The target was the N-terminal methionine N(alpha)-acetyltransferase NatE from Rotaria.

Target sequence: MNRFFSRRIKKAKKNSSSIQIYHHRLFPWEDLIDVLYPLFYADYQYEDLIALINAANHIFCAYDENEGCVGCALLKDSSIRGLYVSLFGVRQSSQHRGVGTQLLEKIIRWARRTYYRFISLHVHVLNHKAIGLYEKVGFRKEDYLTNFYYQSSKPKPDAFQMILYLR

Starting minibinder sequence: MDKEKFKKLLDEYGEISPIPKPDLKVILENFDNKSEEEQEKLYNVFKELLEKKKKRLEEKKKQ

Modelled complex:
């Protein structure tokens, strides 16, 4: 990042930290675990996270210039040029800064350019913050699935299937 | 590699994992798009993780 002007770097630090979204070709294991494990440990063991990372086709991470990796998404190719979001998370300390929106917008822009037909995910029905974020960027509720998270400790293990159509 | 062998492994893994079954189904569907070397690596990863998960569950029962 030697292309940054000193004045520009100082202005960014003074006003706000900048977020850079990166599409990884080589998976950043430490960053992924550091972001995802604290967010999902109530239901997912370490082995589950390793399994999902190994199965991912595409990984996007959000980086803060001062705090490092603050968000990430694990994506898989699905049938008929679909893209499935396995896990999506932003560190709790960074959740009020638009990181999730920026991460999703980068993914959506990339998926359009790469000719995916849609992006799909499942979200817990009580996760109103995530649902609101997904709706803000264009996802729609397409189905309600009872007992989807049947091993979850949460009180209502139901999910919405949400889909963003790109074509 | 034999996709049915991998499917059986994923079914077994799914019985003791909170990973949603539709997510595991996508993993299985994508398996055919991988090379034989990548398929074998992925199979061995899940097999190792299943054994570690079983061991952890057995240790919890002893507590």
């Amino acid at each position: 990042m030697n292309r940054f002007f000193s004045r520009r770097i100082k202005k960014a630090k003074k006003n706000s930290s900048s977020i850079q979204i990166y599409h990884h070709r080589l998976f950043p294991w430490e960053d992924l675990i550091d972001v995802l494990y604290p967010l999902f440990y109530a239901d997912y063991q370490y082995e589950d996270l390793i399994a999902l990372i190994n199965a991912a086709n595409h990984i996007f991470c959000a980086y803060d210039e001062n705090e490092g990796c603050v968000g990430c998404a694990l994506l898989k190719d699905s049938s008929i040029r679909g893209l499935y979001v396995s896990l999506f998370g932003v560190r709790q300390s960074s959740q009020h800064r638009g990181v999730g929106t920026q991460l999703l917008e980068k993914i959506i822009r990339w998926a359009r350019r790469t000719y995916y037909r849609f992006i799909s995910l499942h979200v817990h029905v009580l996760n109103h913050k995530a649902i609101g974020l997904y709706e803000k960027v264009g996802f729609r509720k397409e189905d309600y699935l009872t007992n989807f998270y049947y091993q979850s400790s949460k009180p209502k293990p139901d999910a919405f299937q949400m889909i963003l159509y790109l074509r | 590699m034999d996709k049915e062998k991998f499917k059986k492994l994923l079914d077994e893994y799914g019985e003791i994992s909170p990973i949603p079954k539709p997510d595991l189904k996508v993993i299985l569907e994508n398996f055919d798009n991988k090379s034989e070397e990548e398929q074998e690596k992925l199979y061995n990863v899940f097999k190792e993780l299943l054994e570690k998960k079983k061991k952890r569950l057995e240790e919890k029962k002893k507590q």

All structures and binding effects described here came from computation, not from experiment.

## Trial 1: Asn30Leu

Asn30Leu put a hydrophobic side chain into a binder loop. The starting design, the first baseline, had no reliable pose on the target, so Asn30 had no known partners. The variant was expected to be a weaker binder and was dropped. It too lacked a pose, leaving the difference unexplained.

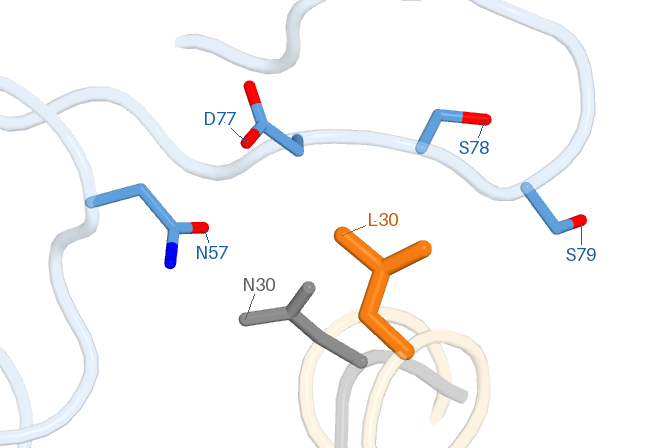
Asn30Leu near target Asn57, Asp77 and Ser78, with the old side chain gray, the new one orange and target residues blue. Throughout, dashed lines are the polar contacts of just the one model drawn; only those that persist from model to model count as bonds in the text.

## Trial 2: Val45Trp

Val45Trp enlarged a residue of the binder's third helix that had no established contacts. Weaker binding was predicted, and valine stayed. The model still could not place the binder, so it offered no structural reason.

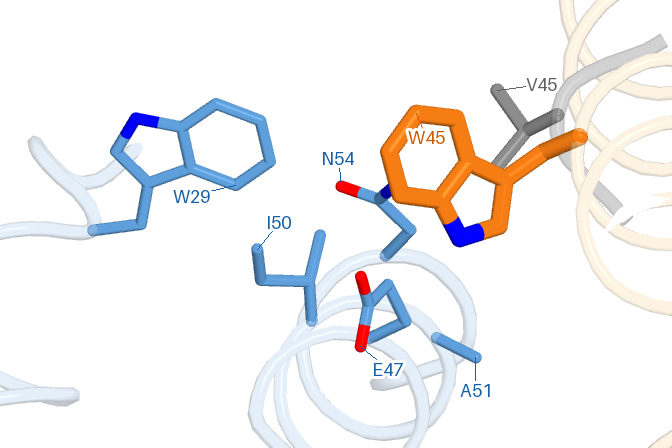
Val45Trp near target Glu47, Ile50, Ala51 and Asn54.

## Trial 3: Ser17Pro

Ser17Pro stiffened a binder loop at a position whose partners were also unknown. This variant was expected to bind more weakly and was set aside. Proline removes both a hydroxyl and a backbone NH, but without a dependable pose neither loss could be blamed.

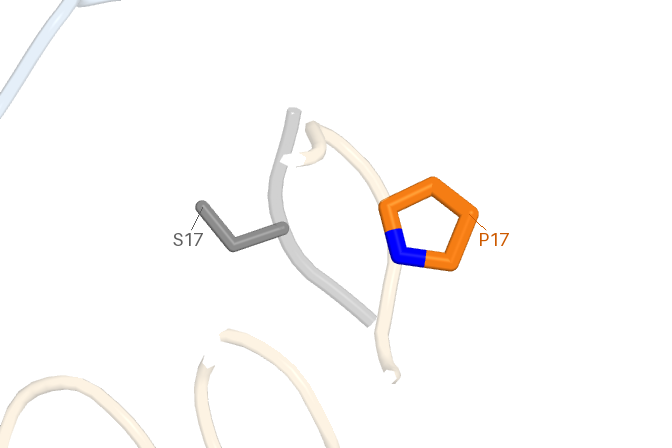
Ser17Pro, with no target residue near enough to be drawn.

## Trial 4: Lys34Tyr

Lys34Tyr exchanged a charged binder loop residue, as yet without defined contacts, for an aromatic one. The result was expected to be a stronger binder and became the baseline. A credible pose appeared, with Tyr34 hydrogen-bonded to target Asn57 and the backbone of target Ala55. These bonds probably helped settle the binder in one orientation.

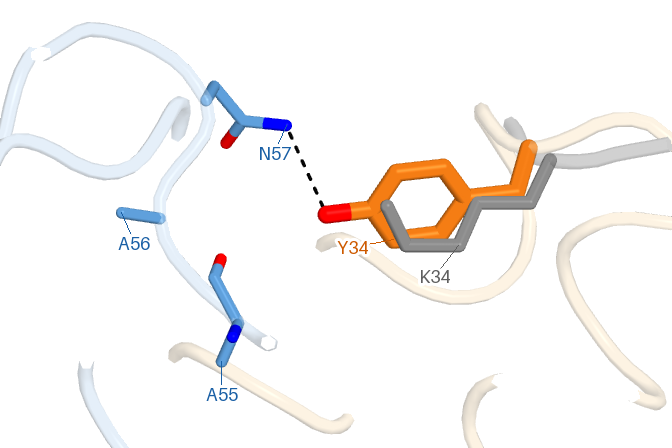
Lys34Tyr beside target Ala55, Ala56 and Asn57.

## Trial 5: Ile19Asn

Ile19Asn made a binder loop residue polar. The isoleucine had rested against target Tyr44, Asp48 and Leu52. Predicted binding was much weaker, and the baseline stood. The pose became uncertain, suggesting that an amide could not substitute for hydrocarbon against the target's tyrosine and leucine.

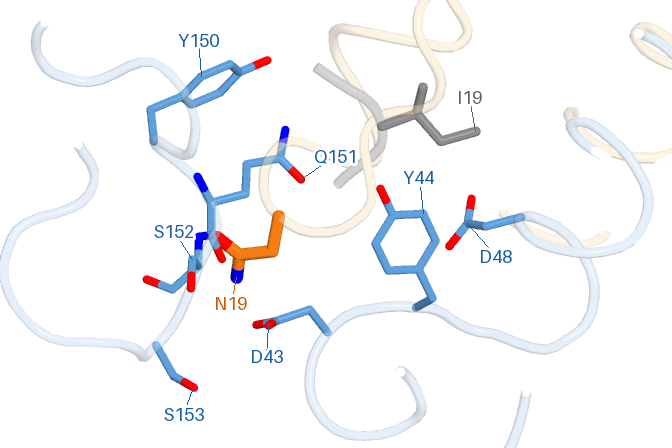
Ile19Asn overlaid on the baseline pose, near target Asp43, Tyr44 and Asp48.

## Trial 6: Ile27Tyr

In the binder's second helix, Ile27Tyr replaced a residue that lay against target Ala55 and Lys76. A much weaker binder was expected, so isoleucine was retained. No reliable pose remained, perhaps because the long, rigid ring did not fit where a compact side chain had.

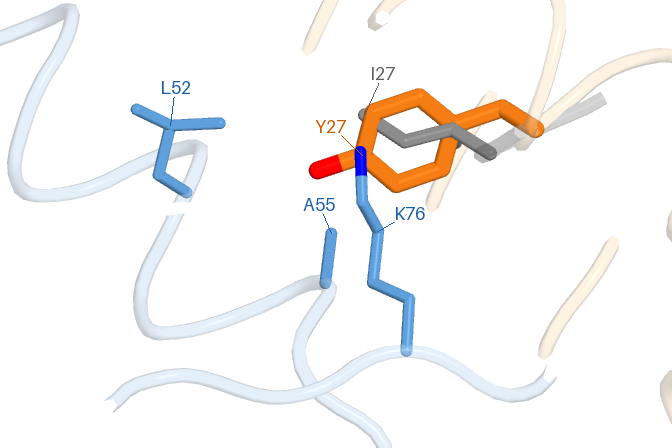
Ile27Tyr with target Leu52, Ala55 and Lys76.

## Trial 7: Ile19Val

Ile19Val trimmed one carbon from the binder side chain touching target Tyr44, Asp48 and Leu52. The variant was expected to be a far weaker binder and was discarded. It had no dependable pose. Valine kept the hydrophobic character and the branching, so reach apparently mattered too.

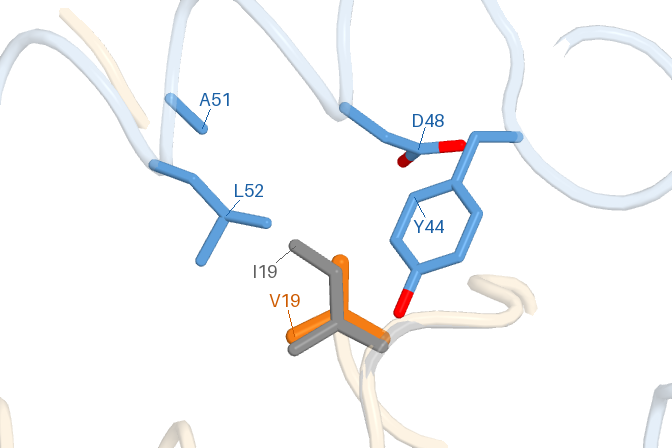
Ile19Val with target Tyr44, Asp48 and Leu52.

## Trial 8: Lys53Glu

Lys53Glu reversed a charge in the binder's third helix, where lysine had formed a salt bridge with target Asp48 and a hydrogen bond with target Gln45. Binding was predicted to weaken greatly, and lysine stayed. The binder lost its defined placement, probably because attraction to this acidic patch had turned into repulsion.

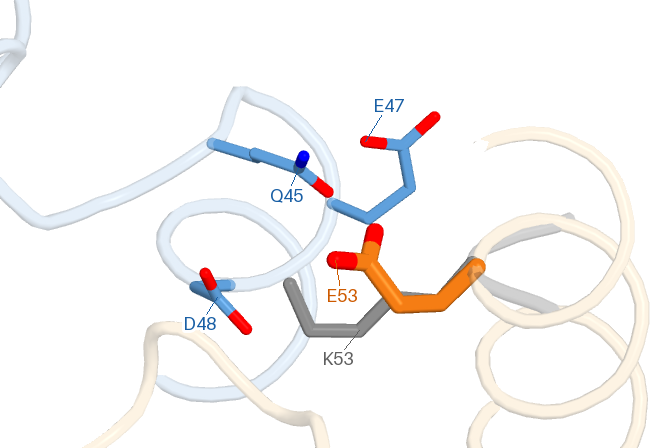
Lys53Glu overlaid on the baseline pose, near target Gln45, Glu47 and Asp48.

## Trial 9: Ile19Leu

Ile19Leu kept the size of the binder residue lying on target Tyr44, Asp48 and Leu52 but moved its branch point. It was expected to give a weaker binder and was not kept, though the penalty was smaller than for valine or asparagine. The pose was again unresolved. Matching volume seemed to compensate only partly for a different shape.

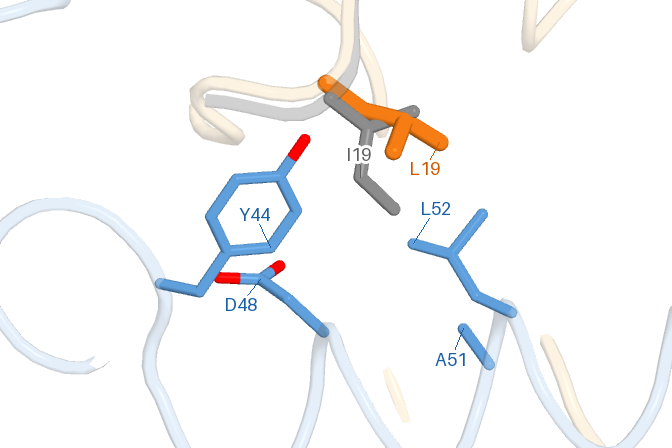
Ile19Leu overlaid on the baseline pose, near target Tyr44, Asp48 and Leu52.

## Trial 10: Ile19Phe

Ile19Phe offered an aromatic ring to the same target residues, Tyr44, Asp48 and Leu52. Much weaker binding was expected, and the baseline was unchanged. The model found no convincing pose. With smaller, larger and differently branched side chains all faring worse, the site appeared to fit isoleucine closely.

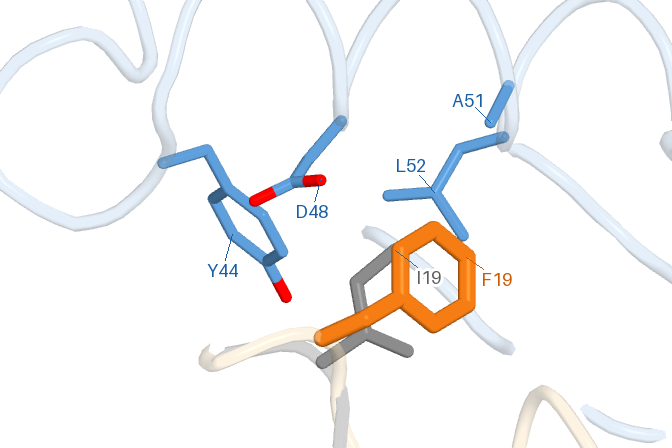
Ile19Phe with target Tyr44, Asp48, Ala51 and Leu52.

## Trial 11: Ser17Ala

Ser17Ala removed a hydroxyl from the binder loop. Serine had hydrogen-bonded to target Asp48 and, through its backbone, to target Gln151. The alanine variant was expected to be a weaker binder and was dropped. Its placement was uncertain. Since alanine could still offer the backbone bond, the missing hydroxyl was the likelier cause.

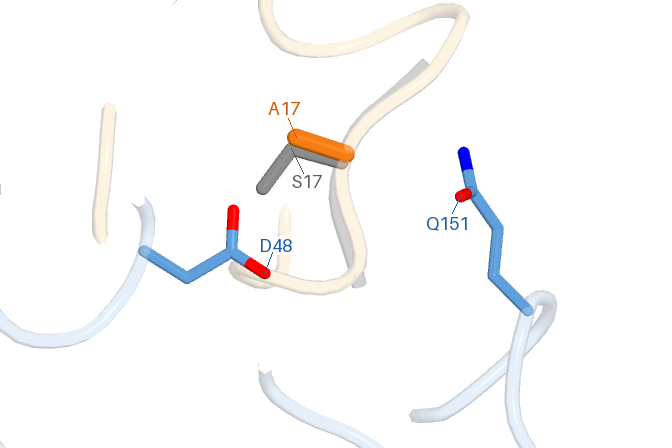
Ser17Ala with target Asp48 and Gln151.

## Trial 12: Pro20Arg

Pro20Arg replaced a binder loop residue that nestled against target Phe148 and Tyr149. The prediction was for a far weaker binder, so proline remained. No trustworthy pose survived. A flexible, charged side chain probably gave up both the ring's fit against the aromatics and its restraint on the loop.

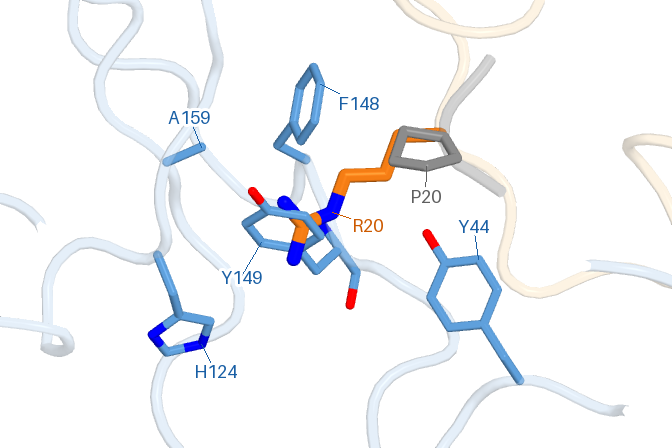
Pro20Arg overlaid on the baseline pose, near target Tyr44, Phe148 and Tyr149.

## Trial 13: Asn30Val

Asn30Val removed a binder loop amide that now hydrogen-bonded to target Asn57. This design was expected to bind more weakly and went no further. It could not be placed reliably. Together with the leucine result, this suggested that a polar side chain suited the position better than a hydrophobic one.

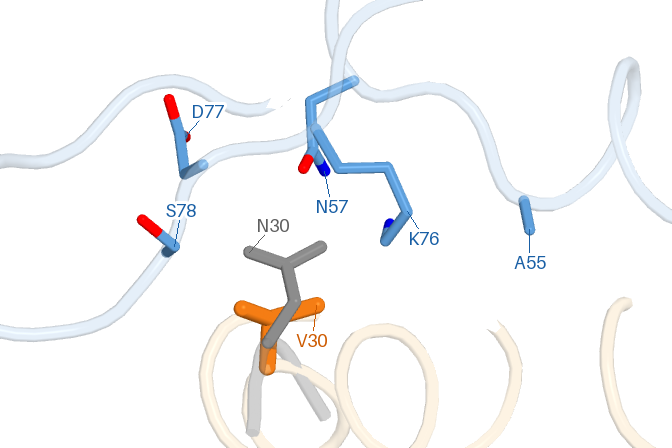
Asn30Val near target Asn57, Lys76 and Ser78.

## Trial 14: Arg56Pro

Arg56Pro altered the binder's third helix, where arginine had formed a salt bridge with target Glu47. A weaker binder was predicted, and arginine was kept. Proline made no lasting contact with the target. The lost charge pair and proline's tendency to break helices could both have contributed.

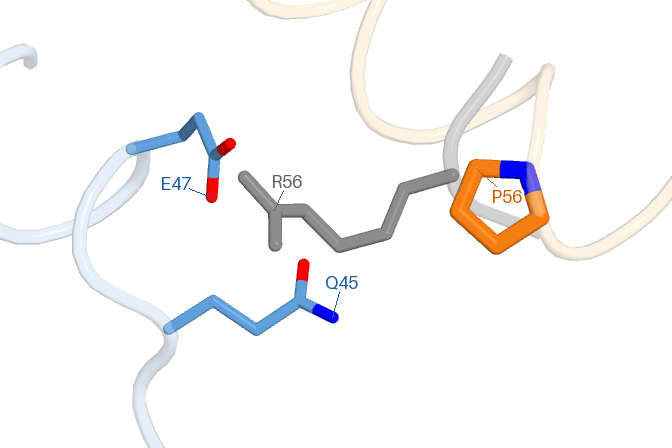
Arg56Pro with target Gln45 and Glu47.

## Trial 15: Asp23Met

Asp23Met lengthened and neutralized a residue in the binder's second helix. Aspartate had touched and hydrogen-bonded to target Tyr84. The variant was expected to be a much stronger binder and became the baseline.

Met23 reached target Leu52, Tyr84, Ser86 and Phe148, and its flexible, nonpolar chain probably filled this largely hydrophobic site better. Binder Tyr34 also gained a hydrogen bond to target Lys76. The gain came despite lost contacts, including those of binder Ile27 with target Lys76 and binder Asn30 with target Asn57.

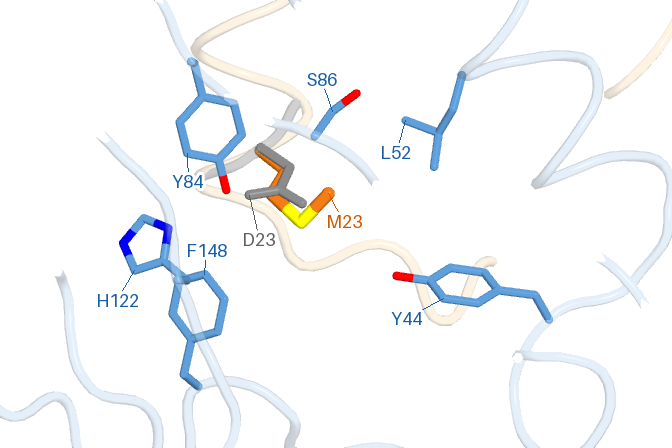
Asp23Met among target Leu52, Tyr84, Ser86 and Phe148.

## Trial 16: Ile19Asn

Ile19Asn was repeated on the new baseline, in which binder Ile19 still touched target Tyr44, Asp48 and Leu52. Once again a much weaker binder was expected, and isoleucine stayed. This time the binder shifted. Asn19 hydrogen-bonded to the backbone of target Asp43, while binder Ser17 lost its bond to target Gln151 and binder Pro18 left target Asp43 and Tyr44. The new bond apparently could not replace the snug nonpolar fit.

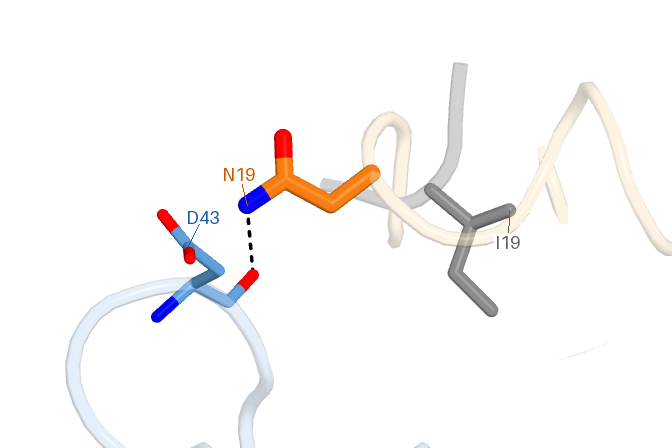
Ile19Asn near target Asp43, with the baseline binder overlaid on the variant's pose.

## Trial 17: Met23Gln

Met23Gln put a polar side chain of similar length where binder Met23 contacted target Leu52, Tyr84, Ser86 and Phe148. Predicted binding fell sharply, and methionine was retained. Like the original aspartate, glutamine engaged only target Tyr84, by packing and a hydrogen bond. Methionine's advantage therefore seemed to depend on its nonpolar character, beyond length or lack of charge.

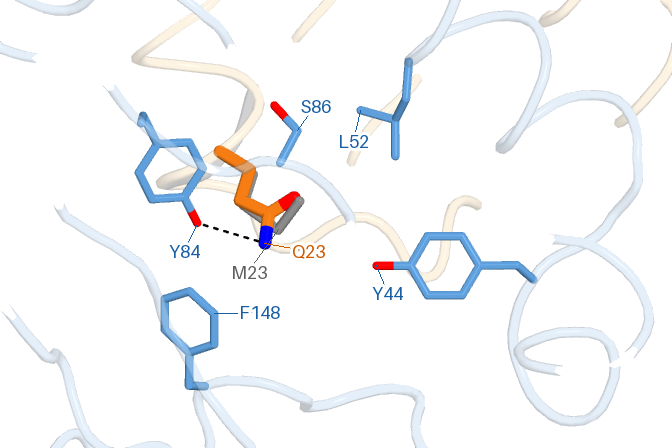
Met23Gln among target Leu52, Tyr84, Ser86 and Phe148.

## Trial 18: Pro18Ser

Pro18Ser replaced a binder loop residue that had lain against target Asp43, Tyr44, Asp48 and Gln151. A stronger binder was expected, and it took over as the baseline. Ser18 stayed against target Tyr44, hydrogen-bonded to the backbone of target Gln45, and bonded to target Asp48 through both side chain and backbone. Serine's hydroxyl and NH, which proline lacks, probably suited this acidic site.

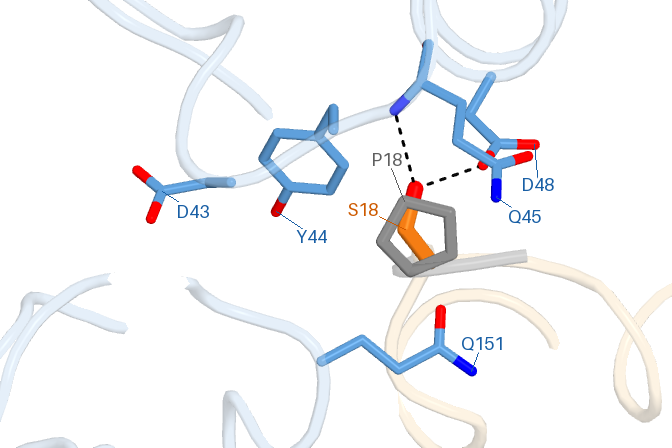
Pro18Ser with target Tyr44, Gln45 and Asp48.

## Trial 19: Tyr34Arg

Tyr34Arg returned a positive charge to the binder loop, where tyrosine had been hydrogen-bonding to target Asn57 and Lys76. The variant was expected to bind more strongly and was carried forward. Arg34 hydrogen-bonded to the backbone of target Ala55 but sat near the like charge of target Lys76, so its own contacts did not readily explain the gain. Changes elsewhere may have helped, including a new bond from the backbone of binder Val26 to target Lys76.

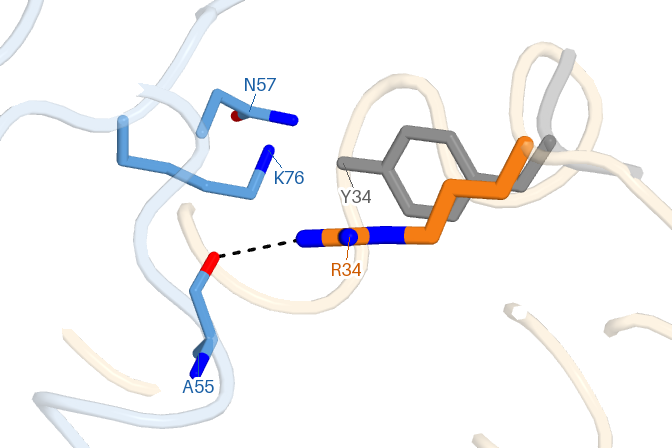
Tyr34Arg with target Ala55, Asn57 and Lys76.

## What the predictions favored

The best design carried Pro18Ser, Asp23Met and Lys34Arg, the last reached by way of tyrosine. It had a well-defined modelled interface and was expected to be a much stronger binder than the starting design.

Final sequence: MDKEKFKKLLDEYGEISSIPKPMLKVILENFDNRSEEEQEKLYNVFKELLEKKKKRLEEKKKQ

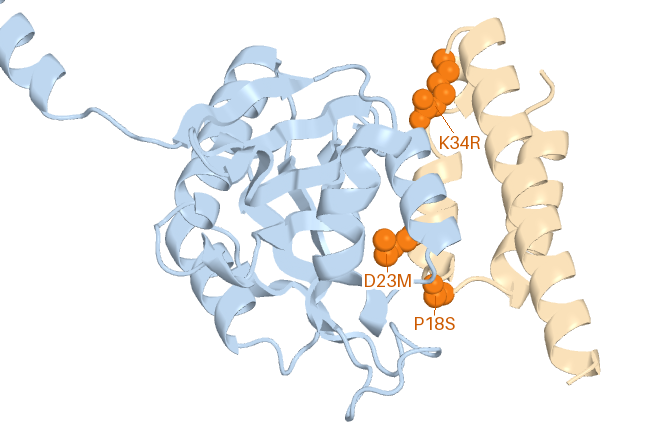
The final complex, with the target pale blue, the binder pale orange and side chains that differ from the start as orange spheres.

The predictions favored closely fitted nonpolar side chains on the binder: Ile19 against target Tyr44 and Leu52, Pro20 against target Phe148 and Tyr149, Met23 among target Leu52, Tyr84 and Phe148, and Ile27 on target Ala55. Binder Leu42, Val45, Phe46 and Leu49 extended the packing along the target helix, though only Val45 among them was tested.

Around the target's acidic Glu47 and Asp48, the models preferred hydrogen-bond donors and positive charges, supplied by binder Ser17, Ser18, Lys53 and Arg56. They also favored asparagine at binder position 30, and arginine or, less so, tyrosine at 34, near the backbone of target Ala55.

The predictions argued against polar residues at binder positions 19 and 23, any tested change of shape at 19, bulky aromatics at 27 and 45, arginine at 20, negative charge at 53, and proline at 17, 18 or 56.